Designing an antibody Fv against UDP-glycosyltransferase 86A2

A tryptophan stands out on a helix of UDP-glycosyltransferase 86A2 from Lamiales, among other aromatic residues and near an acidic loop. The starting antibody Fv meets the tryptophan with its light chain (VL) and the loop with its heavy chain (VH).

Target sequence: MAEPQSKLHAIIFPLPYQGHINPSVCLALKIASKGIKVTYVVLDYVHRKLSKARRGGPSNDDLFVEAQKSGLDISCSTIDDGFPLEFDRDLNFAIYWNFLFRDFPARVDEFVGKMMGSDPGSAHFLVVDSSYVWPTAVAEKYKLVHVCFSTQAASPFCLAYHVELLREKGHLACKGMCTLN

Starting design: VH: QVQLQESGPGLVKPSETLSLTCTVSGGSIRKHAWSWIRQPPGKGLEWIGYIIYDFFTNYNPSLKSRVTISVDTAKNQFSLNLNSVTAADTAVYYCARVTGGVSLSSGEVDDSYVWGQGTPVTVSS VL: DIVMTQSPLSLPVTPGEPASMSCRSSQSLLAFLGFNFFDWYLQKPGQSPQLLIYLASNRASGVSDRFSGSGSGTNFTLKISRVEAEDVGVYYCMQEYNSLITFGPGTKVDIK

Folding the sequences together gives this model.
Amino acid sequence: MAEPQSKLHAIIFPLPYQGHINPSVCLALKIASKGIKVTYVVLDYVHRKLSKARRGGPSNDDLFVEAQKSGLDISCSTIDDGFPLEFDRDLNFAIYWNFLFRDFPARVDEFVGKMMGSDPGSAHFLVVDSSYVWPTAVAEKYKLVHVCFSTQAASPFCLAYHVELLREKGHLACKGMCTLN
Amino acid sequence: QVQLQESGPGLVKPSETLSLTCTVSGGSIRKHAWSWIRQPPGKGLEWIGYIIYDFFTNYNPSLKSRVTISVDTAKNQFSLNLNSVTAADTAVYYCARVTGGVSLSSGEVDDSYVWGQGTPVTVSS
Amino acid sequence: DIVMTQSPLSLPVTPGEPASMSCRSSQSLLAFLGFNFFDWYLQKPGQSPQLLIYLASNRASGVSDRFSGSGSGTNFTLKISRVEAEDVGVYYCMQEYNSLITFGPGTKVDIK
């Protein structure tokens, strides 16, 4: 039997702030529209806020249910930050910022390890907000390509082009950053 | 507008436990980290610790072995217990919200930092 | 443990003239994306401390524009463009980097 070509799998980690979330959702949808499997990974409290803003469901619905119905291979997964739901992460900015940049990477590491173990047939790569500095260590540990995106400048179209180049070359690393508007 | 008021005995005997309570008015205790801070006579401010209601406490390492901070969410209060007090624990004790806030939706900084008026505590036999 | 030092510890001032004081931390307070987890407080005689400057350079609500904060990393400065009588008190710097809060020893500002 001919060996099937590995399916590309983008694992996307947005920064959990409002000006970064919406552009990253748009990017996730654009990547999925190119036939790439997408796992959009968000903190549980962010998922609950996004689901509440949508008409029609409690916080347990997949953020991408409508995209799934249209045939896109995209899903939302969550990581629990361990803080109580009622804790105001905005008003306790210093405490939560320390979590995001010091403690969250260990949870990302665990998530990526489990994801790769459950889907060993896919060619996984990371798509991360340019504000994070920890993705390099995770990418090196798991021998993954990582692509950074910035929400401040270029459109998600530029990043989707670089992801297609990865598909064509098999493992050509994209070192440039595309930014979203 | 959030207001904080300390309460408890003003005199505590050496080797006993200092117990203070802070009542939070005009806001929910569940949404924030809440601190105890003290100021010995003629000296500077010393942070004792904070609590994120029934979830997490963080203490000044120099006091950690003697300090317990707890919350009563039904009464909207948080409390300080400082064990085995000595004369060195004589101070004005403040409850406060001193961690900074930044609104992610507007970018505005939350200036609701707030201190109680302070309650003097003397440790004396 | 982050140690905060302040200079000078005592600052006599003349009303109408500028004043300046500094605070230094034993390690950088600069977080990713450019936030310094550093605040200035004023404790007037007989009062609780009040916030003046948060995140190194932002004035708290109701604080006169005579006050300005600057600096980053390990060195921070508070300036008063024209000292007034109500500015008397002890000025404390505070850090909240690593979620362990430390105050400086204070700069006592007095008229003359």

Numbering runs sequentially along each chain, not by an antibody scheme. Binder residues are marked VH or VL, and unmarked residues belong to the target. All structures and outcomes here are computed predictions, untested by experiment.

1. Swapping in VH K31E is predicted to weaken binding. VH K31, in CDR-H1, uses its backbone to hydrogen-bond with D88 and N92. The variant cannot be placed reliably, so its contacts are unknown, but a negative charge plausibly suits the neighbourhood of E86 and D88 poorly. The lysine stays.

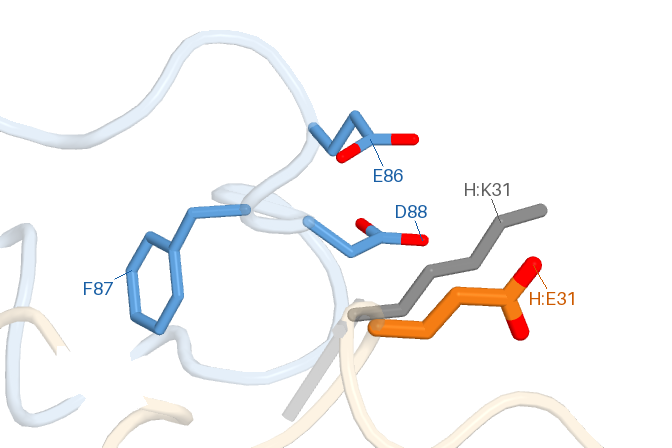
VH K31E overlaid on the earlier pose near E86, F87 and D88, with the old side chain gray, the new one orange and target residues blue. The close-ups each come from a single predicted structure, whose polar contacts are dashed; the description keeps to bonds found in a majority of the models.

2. Following VH S105D, the Fv is expected to bind more strongly. The CDR-H3 serine has no lasting contact, whereas aspartate lies against Y17 and Q18, hydrogen-bonds to the Q18 backbone and forms a salt bridge with K49. Pairing with that positive charge probably explains the gain, and the swap is kept.

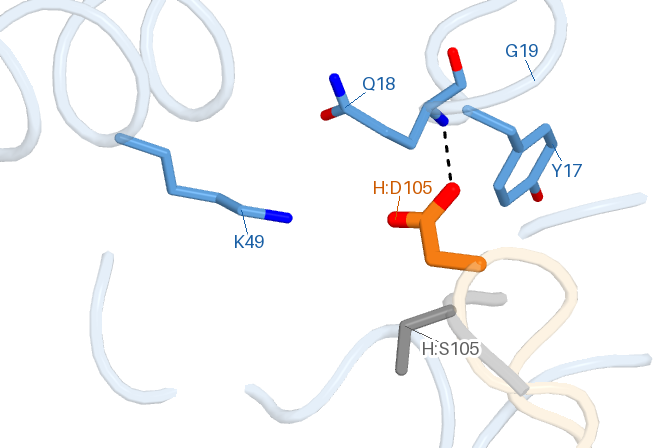
VH S105D with Y17, Q18, G19 and K49.

3. Were the binder to take on VL F35I, the predicted result would be a large loss of binding. The CDR-L1 phenylalanine rests against F93, and the variant has no dependable modelled position. A smaller, branched side chain apparently cannot replace the contact between rings. The phenylalanine remains.

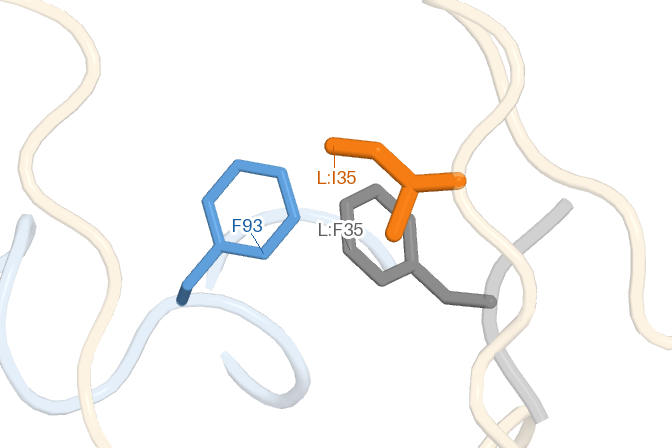
VL F35I beside F93.

4. In modelled binding, the VH T99R variant is impaired. The threonine, at the base of CDR-H3, hydrogen-bonds to N92 and touches I95. With arginine the arrangement of the complex is uncertain, though its long, charged side chain may simply not fit here. The swap is dropped.

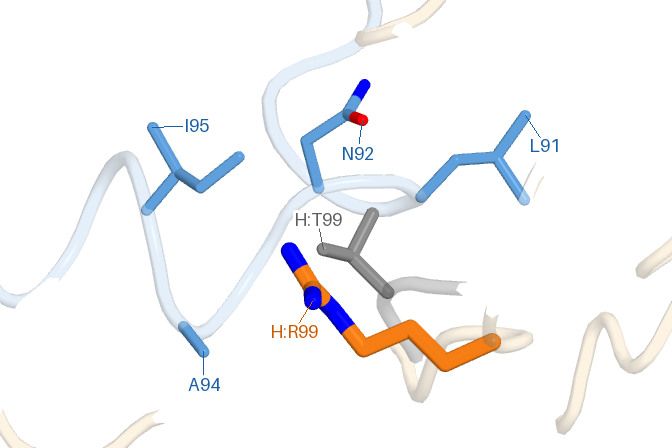
VH T99R overlaid on the earlier pose, with L91, N92, A94 and I95.

5. The VH F55V + VH T99A change helps predicted binding. In CDR-H2, a ring lying on P84 gives way to a valine that grazes G82. The alanine gives up threonine's contacts with N92 and I95 and only brushes L91. These sparser contacts do not explain the gain, and neither swap can be credited alone. Both are carried forward.

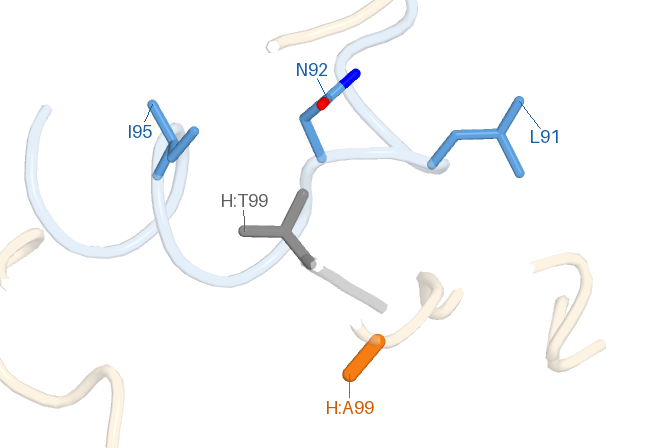
VH T99A with L91, N92 and I95.

6. Swapping in VH L104I + VL Y97F leaves predicted binding about level with the best design so far. Isoleucine keeps leucine's contacts with Y17 and F93 but loses W97. In CDR-L3, the tyrosine's backbone hydrogen bond to N98 gives way to a faint touch from phenylalanine. Together these losses seem to cost little, but neither swap is kept.

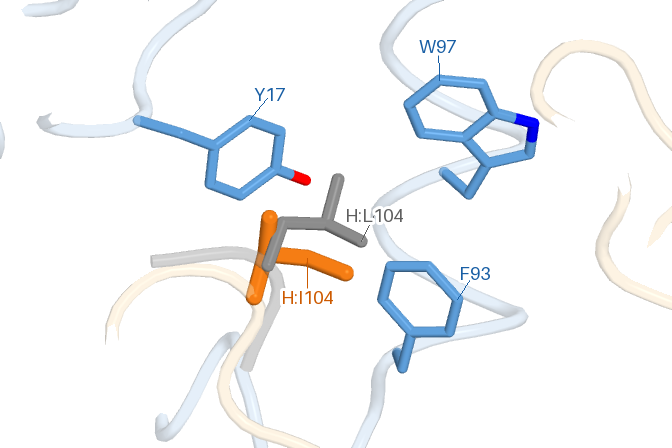
VH L104I with Y17, F93 and W97.

7. Following VH D110M, the Fv is predicted to bind more strongly. Both side chains touch L91, but methionine is a more natural partner for leucine and removes a negative charge near the acidic loop. Nearby shifts may also contribute: VH L104 trades F93 for Y45, D90 and a backbone hydrogen bond with Q18, while VH D105 loses its own bond to Q18. The methionine is retained.

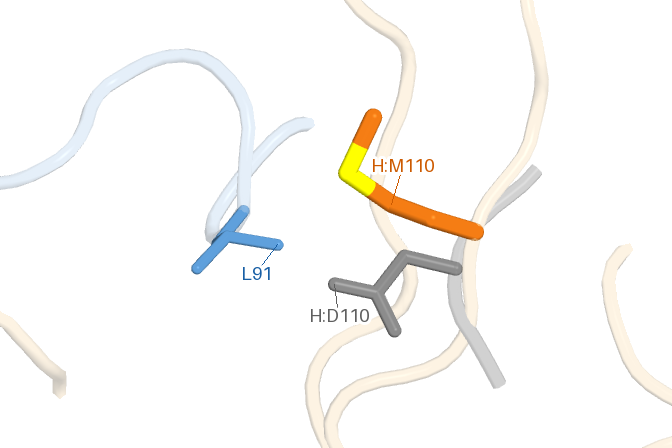
VH D110M beside L91.

8. Were the binder to take on VL F37L, computed binding would hardly change. Leucine meets F93, A94 and W97 just as phenylalanine does, and VL F32 picks up L100. Hydrophobic bulk appears sufficient here, even without a ring. The design keeps its phenylalanine.

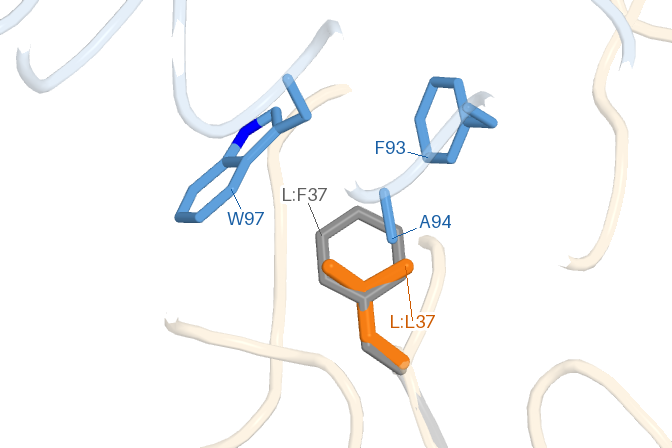
VL F37L with F93, A94 and W97.

9. In predicted binding, the VH I52V + VH V55L + VL A31G variant is essentially unchanged. VH V52 holds F83 and F87 but no longer reaches I95, VH L55 exchanges P84 for G82 and F83, and VL G31 loses alanine's contact with W97. Elsewhere, VH H32 gains a hydrogen bond to N92. Gains and losses may cancel, and none of the swaps is adopted.

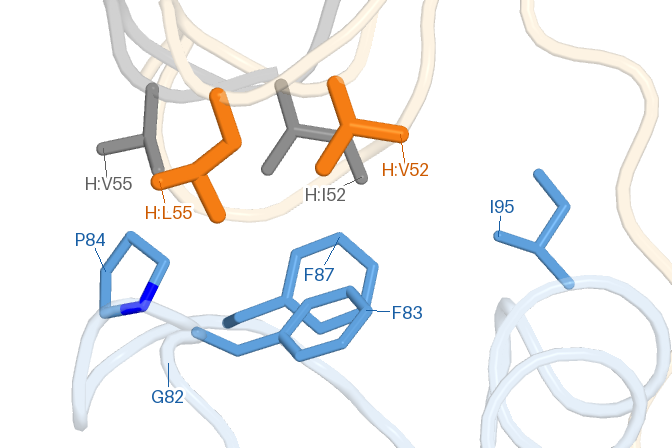
VH I52V + VH V55L with G82, F83, P84, F87 and I95.

10. The VL A31M change is predicted to help binding. Alanine touches only W97, whereas methionine extends along the helix to N98 and R102 as well. Its flexible, nonpolar chain probably covers this surface more fully. VH L104 also shifts its packing from D90 to R89, F93 and Y96. This becomes the best design so far.

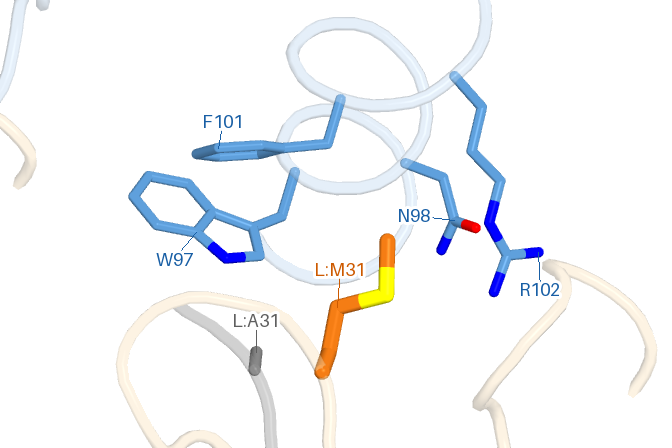
VL A31M with W97, N98, F101 and R102.

11. Swapping in VH D111E is expected to leave a weaker binder. Neither acid makes a persistent contact with the target, so the effect is presumably indirect, perhaps through the shape of CDR-H3. Among other shifts, VH L104 leaves R89 and Y96 for Y17, and VH I52 loses I95, but no single cause is evident. The aspartate stays.

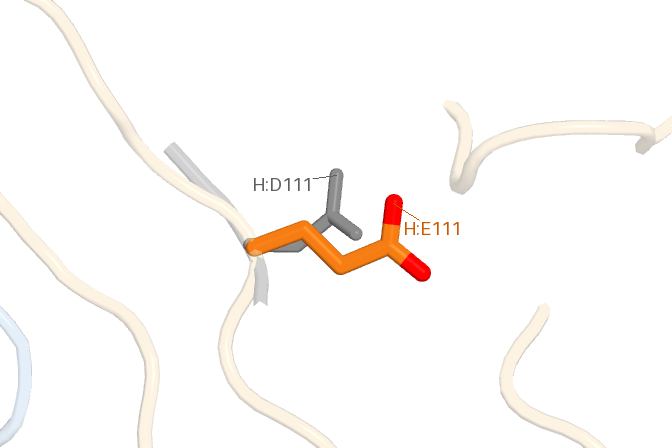
VH D111E, with no target residue near enough to draw.

12. Following VH S103D, the Fv binds more weakly in the model. The serine lightly touches Y17 and D90, and aspartate puts a negative charge close to D90. Repulsion is the likely cause, and the neighbouring VH L104 also loses its backbone hydrogen bonds to Q18 and D90. The swap is discarded.

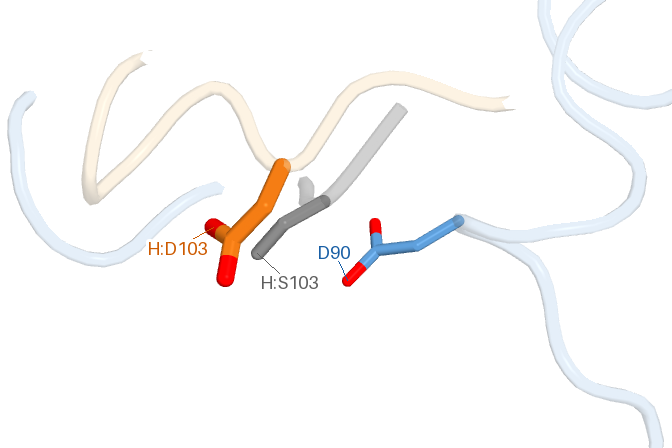
VH S103D beside D90.

13. Were the binder to take on VL M31D, the expected result would be a loss of binding. Aspartate touches W97 and hydrogen-bonds to it, but lacks methionine's reach to N98 and R102. VL F32 also loses its backbone bond to W97, and VL F35 its packing there. A short, charged group seems a poor exchange for broad nonpolar contact, so methionine remains.

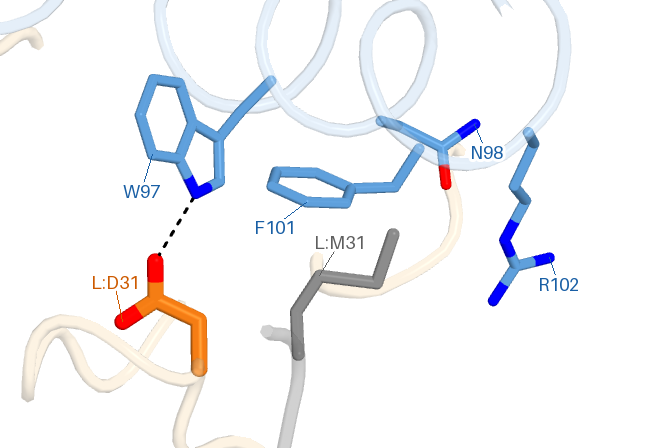
VL M31D with W97, N98, F101 and R102.

14. The VH R30K + VH G100V + VL F32I change helps computed binding. Lysine preserves arginine's salt bridge with E86. Where glycine only skims L91 and F93, valine forms a backbone-to-backbone hydrogen bond with L91, possibly by steadying CDR-H3. Isoleucine keeps the backbone bond to W97 and the contact with F101, while exchanging V133 for S131. The contributions cannot be separated, and all three swaps are kept.

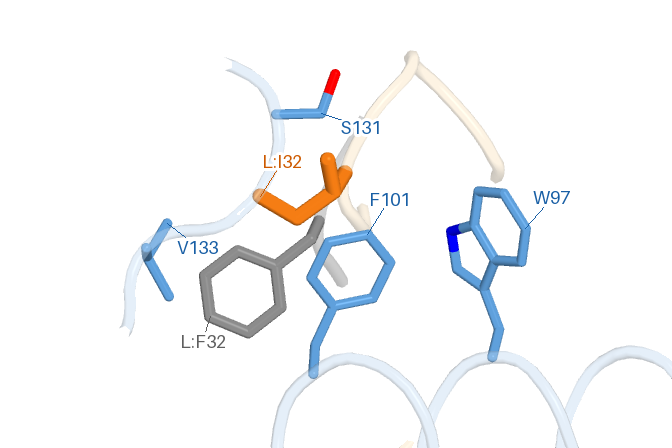
VL F32I with W97, F101, S131 and V133.

The best design overall carries VH R30K + F55V + T99A + G100V + S105D + D110M and VL A31M + F32I. It is predicted to bind far better than the starting Fv, with a confidently modelled interface.

Final design: VH: QVQLQESGPGLVKPSETLSLTCTVSGGSIKKHAWSWIRQPPGKGLEWIGYIIYDVFTNYNPSLKSRVTISVDTAKNQFSLNLNSVTAADTAVYYCARVAVGVSLDSGEVMDSYVWGQGTPVTVSS VL: DIVMTQSPLSLPVTPGEPASMSCRSSQSLLMILGFNFFDWYLQKPGQSPQLLIYLASNRASGVSDRFSGSGSGTNFTLKISRVEAEDVGVYYCMQEYNSLITFGPGTKVDIK

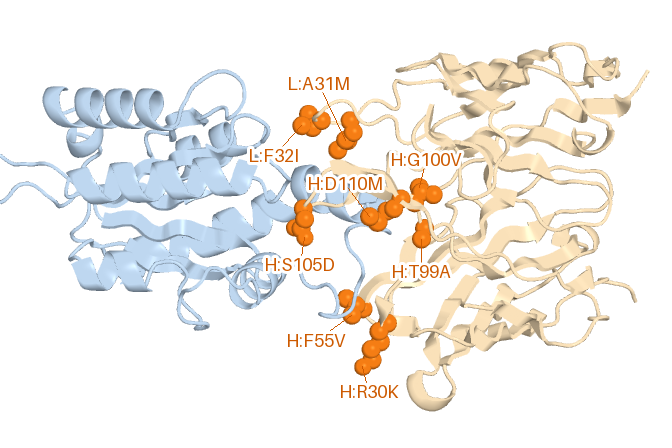
The final complex, with the target pale blue, the binder pale orange and side chains that differ from the start as orange spheres.

On the helix bearing F93, W97 and F101, the predictions favor a hydrophobic CDR-L1: a long nonpolar side chain at VL 31, an aromatic ring at VL 35, and nonpolar bulk at VL 32 and VL 37, where rings appear optional.

Along the acidic loop, they favor a positive residue at VH 30 facing E86, lysine over glutamate at VH 31, a hydrophobic VH 52 against F83 and F87, and methionine at VH 110 against L91. Backbone hydrogen bonds from VH 31, VH 100, VH 102 and VH 104 further secure this loop. An acid suits VH 105, where K49 can pair with it.

The predictions argue against acids at VH 31, VH 103 and VL 31, against arginine in place of a small residue at VH 99, against lengthening VH D111 to glutamate, and especially against replacing the VL F35 ring with isoleucine.